# Mutating a minibinder against the replisome organizer

Arginine is the signature residue of this site on the replisome organizer, recurring along its helices amid hydrophobic side chains. The binder is a helical protein of 74 residues.

Target sequence: MGRISSINTGFWTSPQVVDNFTPEERYVYLYCLTNPRTNLCGCYEVSIKTIAFETGMERYEVRNILDLLQHRHGVICYDADTRELFIINWLRNHWNSSPKWAENAQRSIRRIKSRRLRLMVRAQFLRAEDENRCAEKKGVRAYLRTPFRP

Starting binder: SSSSSSSSSSSSRRAFRRLRYELQSLLKKAENSDEDDDDEAIREMLRILASFMQAFGGDVSDSEIFAMLARVLN

A model of the two together, with the target as the first chain:
Amino acid sequence: MGRISSINTGFWTSPQVVDNFTPEERYVYLYCLTNPRTNLCGCYEVSIKTIAFETGMERYEVRNILDLLQHRHGVICYDADTRELFIINWLRNHWNSSPKWAENAQRSIRRIKSRRLRLMVRAQFLRAEDENRCAEKKGVRAYLRTPFRP
Amino acid sequence: SSSSSSSSSSSSRRAFRRLRYELQSLLKKAENSDEDDDDEAIREMLRILASFMQAFGGDVSDSEIFAMLARVLN
Repeated sequence: MGRISSINTGFWTSPQVVDNFTPEERYVYLYCLTNPRTNLCGCYEVSIKTIAFETGMERYEVRNILDLLQHRHGVICYDADTRELFIINWLRNHWNSSPKWAENAQRSIRRIKSRRLRLMVRAQFLRAEDENRCAEKKGVRAYLRTPFRP
Repeated sequence: SSSSSSSSSSSSRRAFRRLRYELQSLLKKAENSDEDDDDEAIREMLRILASFMQAFGGDVSDSEIFAMLARVLN
């Protein structure tokens, strides 16, 4: 039995997704957000073969859609050499202020094989950390949640 | 169709090429240092990216910064 995974319902109201994604792009992107390999940092190993099998799509369709999600929409990065997928803004959308969570997230970042993706995920972690530190320093009790950002 | 909104694209292309070169050089230096030094270099990279994008586009979102970073590193 698999782990329960939640996604922000703002996905369905995001202008980028609603206005610019095809149904197949939405389907594959949702798969990337919810499959069993997701982790705390949003960068994990998954092969094109596995994505195709689990989504019920052909491999060439998956390759084309990942390319569009990466190069047209800018919402993922896929390293074909290491078979790792990075979901841009995962850390921003799933940030937790707990020191234990941060430690575990950093551990998952260190396991990333792709030097390029590891660097990008580290950059996003530092950005999210700084953003949340600024919010905490201001002491905003009625802090407005950041809308889901693919 | 012809549009008068065409901007100074050759100036923007030169600026982007210089940005890519600078960021790749900074990242190569960071790869050979301690993790703490890497963090500072990464923060500087993000400041450089944000400044570049503000100069050419005004408002800068995190999604746009990381999309640009992906293009630079690709």

All structures and binding effects here are computed predictions, not experimental findings. Mutations are always in the binder, and each mutant is compared with the baseline, the best design so far.

## D38→Q + A41→V

On binder helix 2, D38 packs and forms a salt bridge with target R122, while A41 has no steady contact. Is binding lower or higher after these mutations?

Prediction: Higher, and this mutant becomes the baseline. Neither new residue holds a steady contact, so the gain is hard to explain, though binder R43 no longer sits near the like-charged target R133.

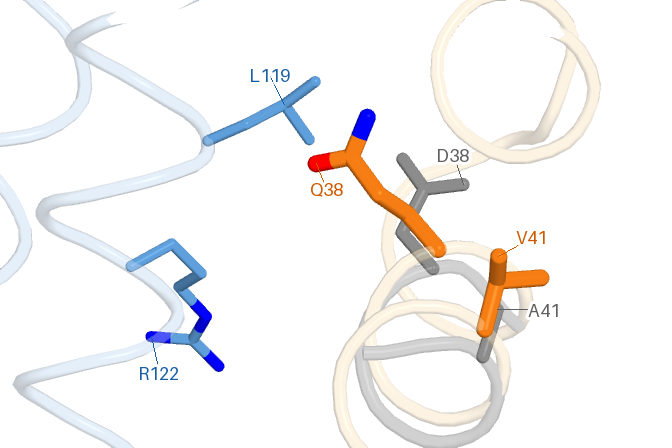
D38→Q + A41→V near target L119 and R122, with old side chains gray, new ones orange and target residues blue. Each close-up shows one of several predicted models, with close polar atoms joined by dashes; a bond that most other predictions lack is treated as absent in the text.

## E31→P + I42→A

Loop residue E31 has no steady contact in this baseline; I42, on helix 2, packs against target L119, R122, A123 and L126. What consequence do the mutations have?

Prediction: Binding weakens. P31 makes no steady contact, and A42 reaches only target A123. Binder R43 also loses its salt bridge to target D130. New contacts elsewhere apparently fail to compensate in this combination.

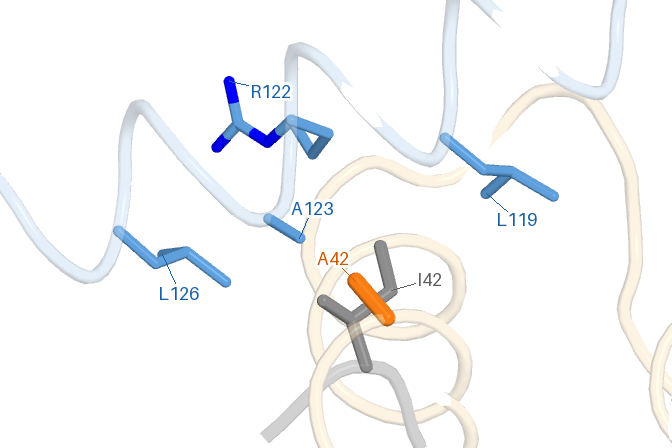
I42→A beside target L119, R122, A123 and L126.

## S61→T + S63→E

Loop residue S61 grazes target R149. S63, on helix 3, hydrogen-bonds to target N89 and the P150 backbone. Do the mutations render the binder less effective?

Prediction: Yes, less effective. E63 keeps only the N89 bond, and T61 has no steady contact. Losing the backbone bond may contribute.

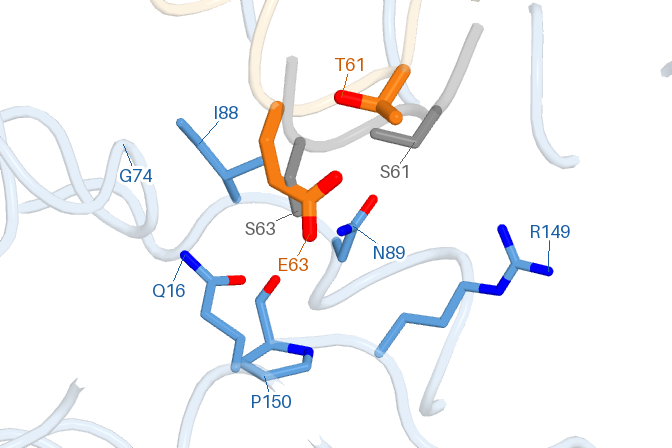
S61→T + S63→E near target N89, R149 and P150.

## D39→L + I48→A

On helix 2, D39 forms a salt bridge with target R122 and rests on L126; I48 has no steady contact. Do the mutations reduce affinity?

Prediction: Yes, they reduce it. L39 retains the L126 packing but cannot pair with a charge. That loss may outweigh new R122 bonds from binder E35 and Q38, though A48 could also unsettle the fold.

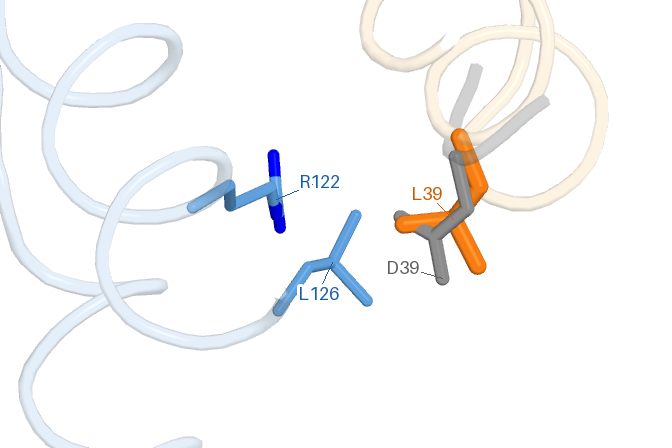
D39→L beside target R122 and L126.

## Q38→D + F66→I

Q38 has no steady contact, while F66, on helix 3, lies against target I88, A123, Q124 and R127. How does binding shift, if at all?

Prediction: Sharply downward. I66 gains target F86 but loses I88 and R127, and the restored D38 finds no steady partner. Poorer packing in this setting is plausible, but neither mutation is isolated.

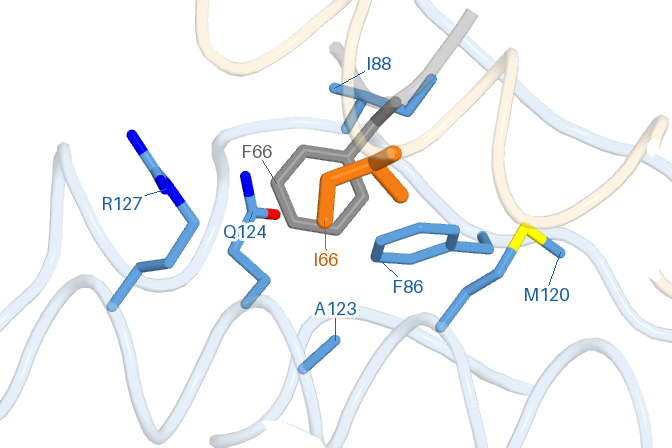
F66→I among target F86, I88, A123, Q124 and R127.

## E35→Q + F66→H

E35, on helix 2, forms a salt bridge with target R110; F66 occupies the patch around target I88. Is binding lower or higher afterward?

Prediction: Much lower. Neutral Q35 gives up the bridge and only brushes target R122. H66 keeps phenylalanine's neighbors, but its polar ring may suit this partly hydrophobic surface poorly.

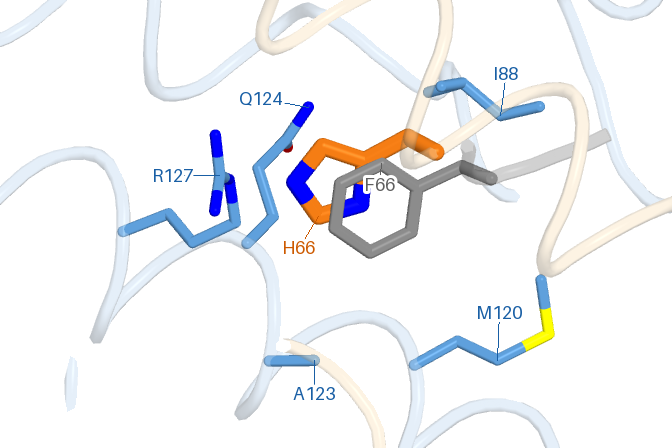
F66→H among target I88, A123, Q124 and R127.

## E35→H + R43→E

E35 pairs with target R110. Along the same helix, R43 rests on target L126 and pairs with D130. What happens to binding?

Prediction: It becomes far weaker, with no reliable placement of the binder. Both salt bridges are presumably forfeited, and E43 could repel target D130.

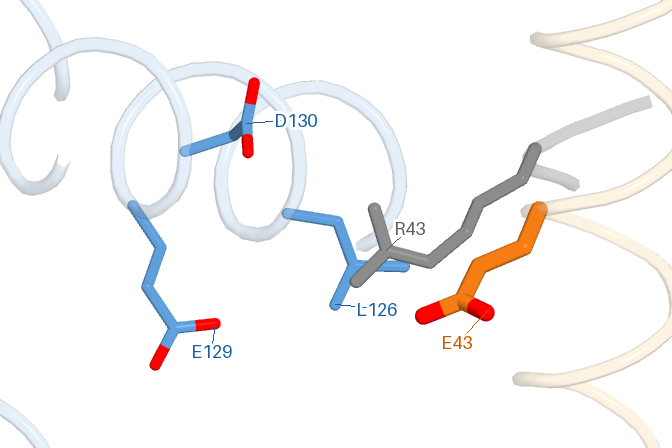
R43→E near target L126, E129 and D130.

## E35→D + A67→W

E35 reaches target R110, while A67, on helix 3, lightly touches target G74 and I88. Is this mutant less effective?

Prediction: Yes. W67 packs against target Q70, H71 and G74, but D35 has no steady partner. Aspartate keeps the charge yet may be too short for the bridge.

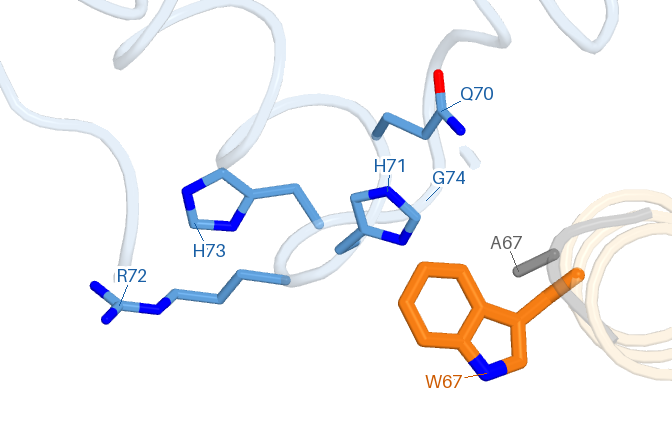
A67→W beside target Q70, H71 and G74.

## R43→L + L46→F

R43 contacts target L126 and D130; L46, a helical turn away, touches target A123. Does affinity fall?

Prediction: Yes, it falls. F46 adds packing on target R127, but L43 holds neither of arginine's contacts. Those losses or the ring's bulk could be responsible.

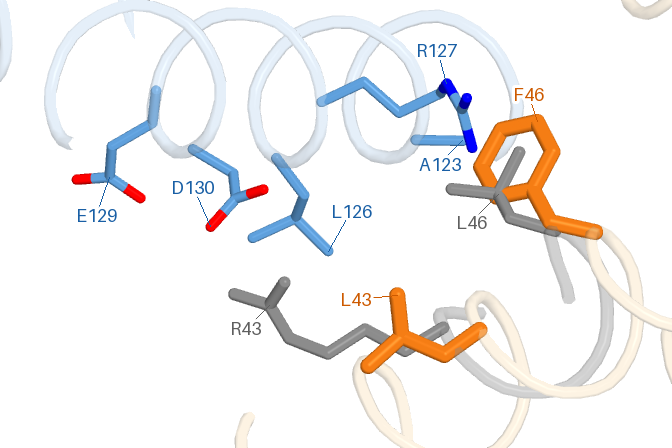
R43→L + L46→F near target A123, L126, R127 and D130.

## I42→A + F66→I

I42 and F66 sit on different binder helices, and both touch target A123 and its neighbors. Which way does binding move, if either?

Prediction: Upward, giving a new baseline. A42 touches only A123, while I66 packs against target F86, I88, A123 and Q124. Binder L27, E31 and E35 gain packing on target R116, R115 and R122, respectively, though the D130 salt bridge and N89 hydrogen bond disappear. Each mutation previously lost with another partner; shrinking both side chains together may let the helices settle better.

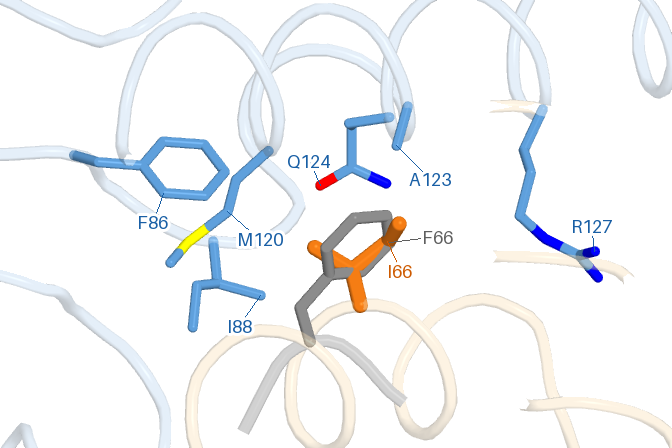
F66→I among target F86, I88, A123 and Q124.

## I66→L + A70→L

On helix 3, I66 fills the patch at target F86 and I88, and A70 rests on target M120. Is binding lower or higher with two leucines?

Prediction: Far lower, and the model cannot confidently dock the mutant. Leucine may crowd M120 from position 70, or its different branching may fit position 66 badly.

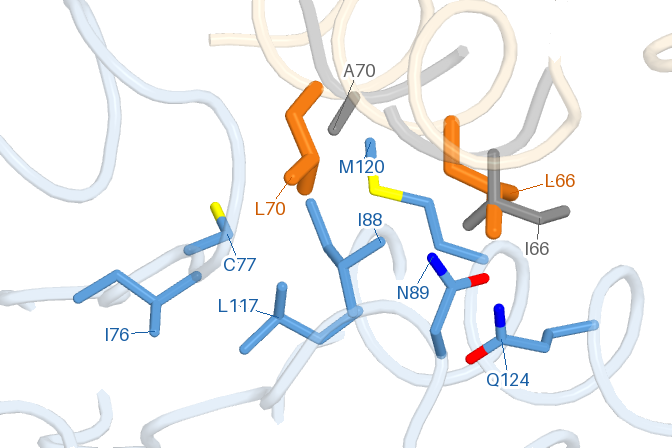
I66→L + A70→L near target C77, I88, M120 and Q124.

## L46→F + L73→F

L46 now packs against target A123 and R127, and L73, on helix 3, against target R116 and M120. What do two phenylalanines do to binding?

Prediction: They weaken it greatly, leaving the binding arrangement uncertain. The rigid rings may need more room than the leucines occupy.

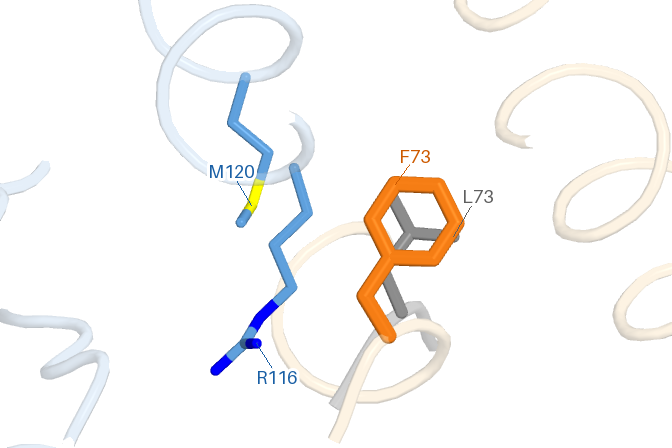
L73→F beside target R116 and M120.

## L27→Q + D62→T

L27, on helix 1, lies against target R116 and L119. D62, on helix 3, pairs with target R127 but sits near the like-charged E131. Is the mutant less effective?

Prediction: No, about equally effective, and the baseline stays. Q27 keeps both contacts, while T62 packs and hydrogen-bonds with R127 and E131. These bonds and the relieved repulsion may offset the lost salt bridge and some lost packing elsewhere.

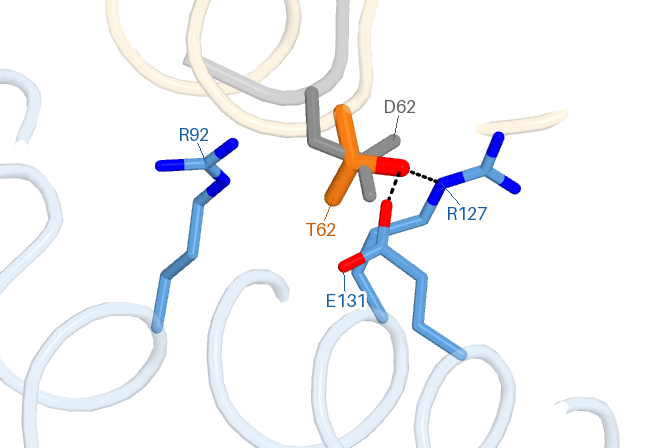
D62→T near target R92, R127 and E131.

## Q38→V + I66→Y

Q38 skims target R118, L119 and R122; I66 contacts target F86, I88, A123 and Q124. Do the mutations reduce affinity?

Prediction: Yes, greatly. V38 packs on L119, and Y66 hydrogen-bonds to target R127 but loses F86 and A123. The binder shifts, breaking its L27 contact with L119 and its E35 contacts with R122. Tyrosine's size and hydroxyl may drive the displacement.

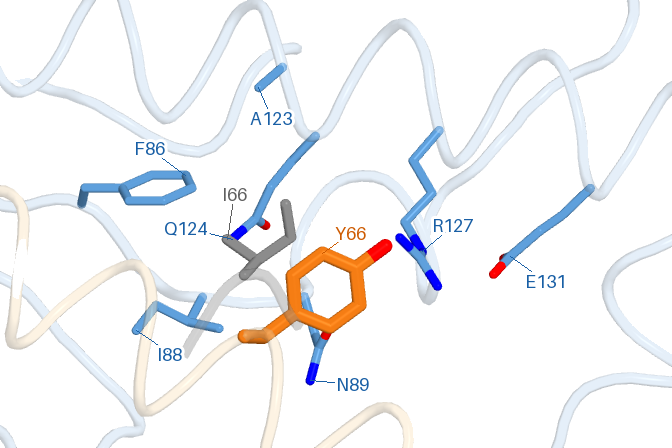
I66→Y among target F86, I88, Q124 and R127.

## M45→R + A70→F

M45, on helix 2, rests on target L119, and A70 on target M120. How does binding respond?

Prediction: It drops steeply, and no dependable complex emerges. A charge beside L119 and a large ring against M120 could each disrupt hydrophobic packing.

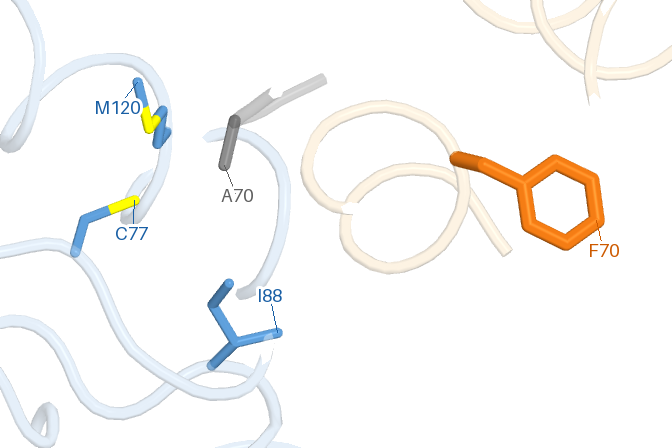
A70→F, overlaid on the earlier design's pose, near target C77, I88 and M120.

## L46→F + S63→F

L46 contacts target A123 and R127, while S63 now packs and hydrogen-bonds with target R149. Is binding lower or higher afterward?

Prediction: Much lower, without a trustworthy pose. Phenylalanine cannot replace serine's side-chain hydrogen bond. F46 also recurs in several weaker mutants, though never alone.

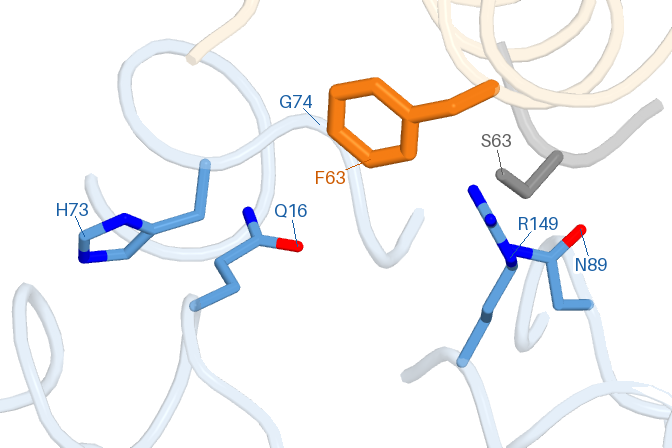
S63→F near target N89 and R149.

## E31→P + N74→S

E31 now packs against target R115, and the binder's terminal N74 hydrogen-bonds to target R116. What is the consequence for binding?

Prediction: It strengthens, and this mutant becomes the baseline. P31 only grazes R115, and S74 brushes target Q70 and R116. However, R115 gains hydrogen bonds from binder N32 and the backbones of L27 and A30. Proline may shape the loop for these bonds: the N32 bond also appears in the earlier, weaker P31 mutant.

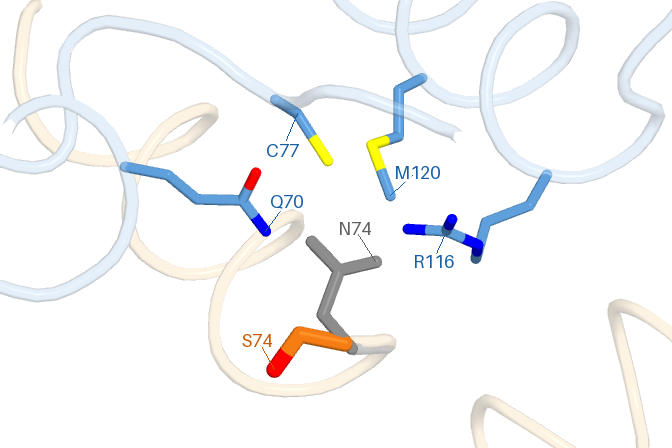
N74→S near target Q70 and R116.

## M45→Q + A67→G

M45 now only skims target L119, and A67 lightly touches target G74 and I88. Do the mutations make the binder less effective?

Prediction: Yes, far less, and its placement is uncertain. Such faint contacts explain little. Glycine may loosen helix 3, or glutamine may disturb the binder's internal packing.

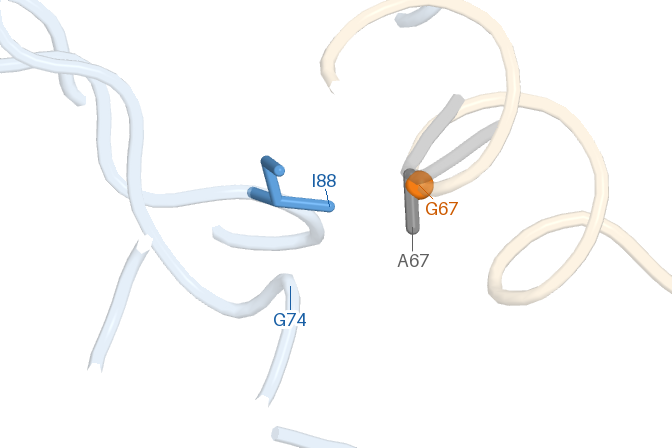
A67→G beside target G74 and I88.

## What the target wants from a binder

The best design carries E31→P + D38→Q + A41→V + I42→A + F66→I + N74→S. It is predicted to bind far better than the start, with a confidently modelled interface.

Final binder: SSSSSSSSSSSSRRAFRRLRYELQSLLKKAPNSDEDDQDEVAREMLRILASFMQAFGGDVSDSEIIAMLARVLS

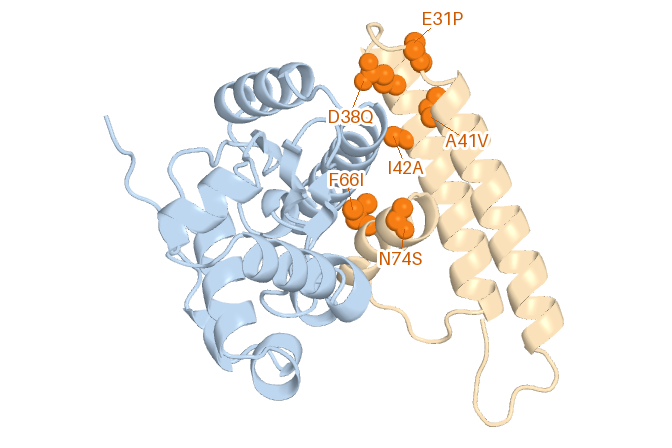
The final complex, with the target pale blue, the binder pale orange and side chains that differ from the start as orange spheres.

The predictions favor a center of modest aliphatic side chains. Binder V41 meets target L119; A42 and L46 meet A123; I66 meets F86 and I88; and L69, A70 and L73 cover M120. A42 and I66 are favored as a pair.

Around that center, they favor partners for the target's arginines: binder E35 for R110, D39 for R122, D62 for R127, and the loop around P31 for hydrogen bonds to R115. Threonine at 62 appears tolerable alongside Q27, and a small polar serine seems to suit 63.

They disfavor mutants with added bulk at 46, 70 or 73, polar rings at 66, polar replacements at 45, glycine at 67, or acidic contacts lost from 35 and 39. Because the mutations come in pairs, each single-position preference remains an inference.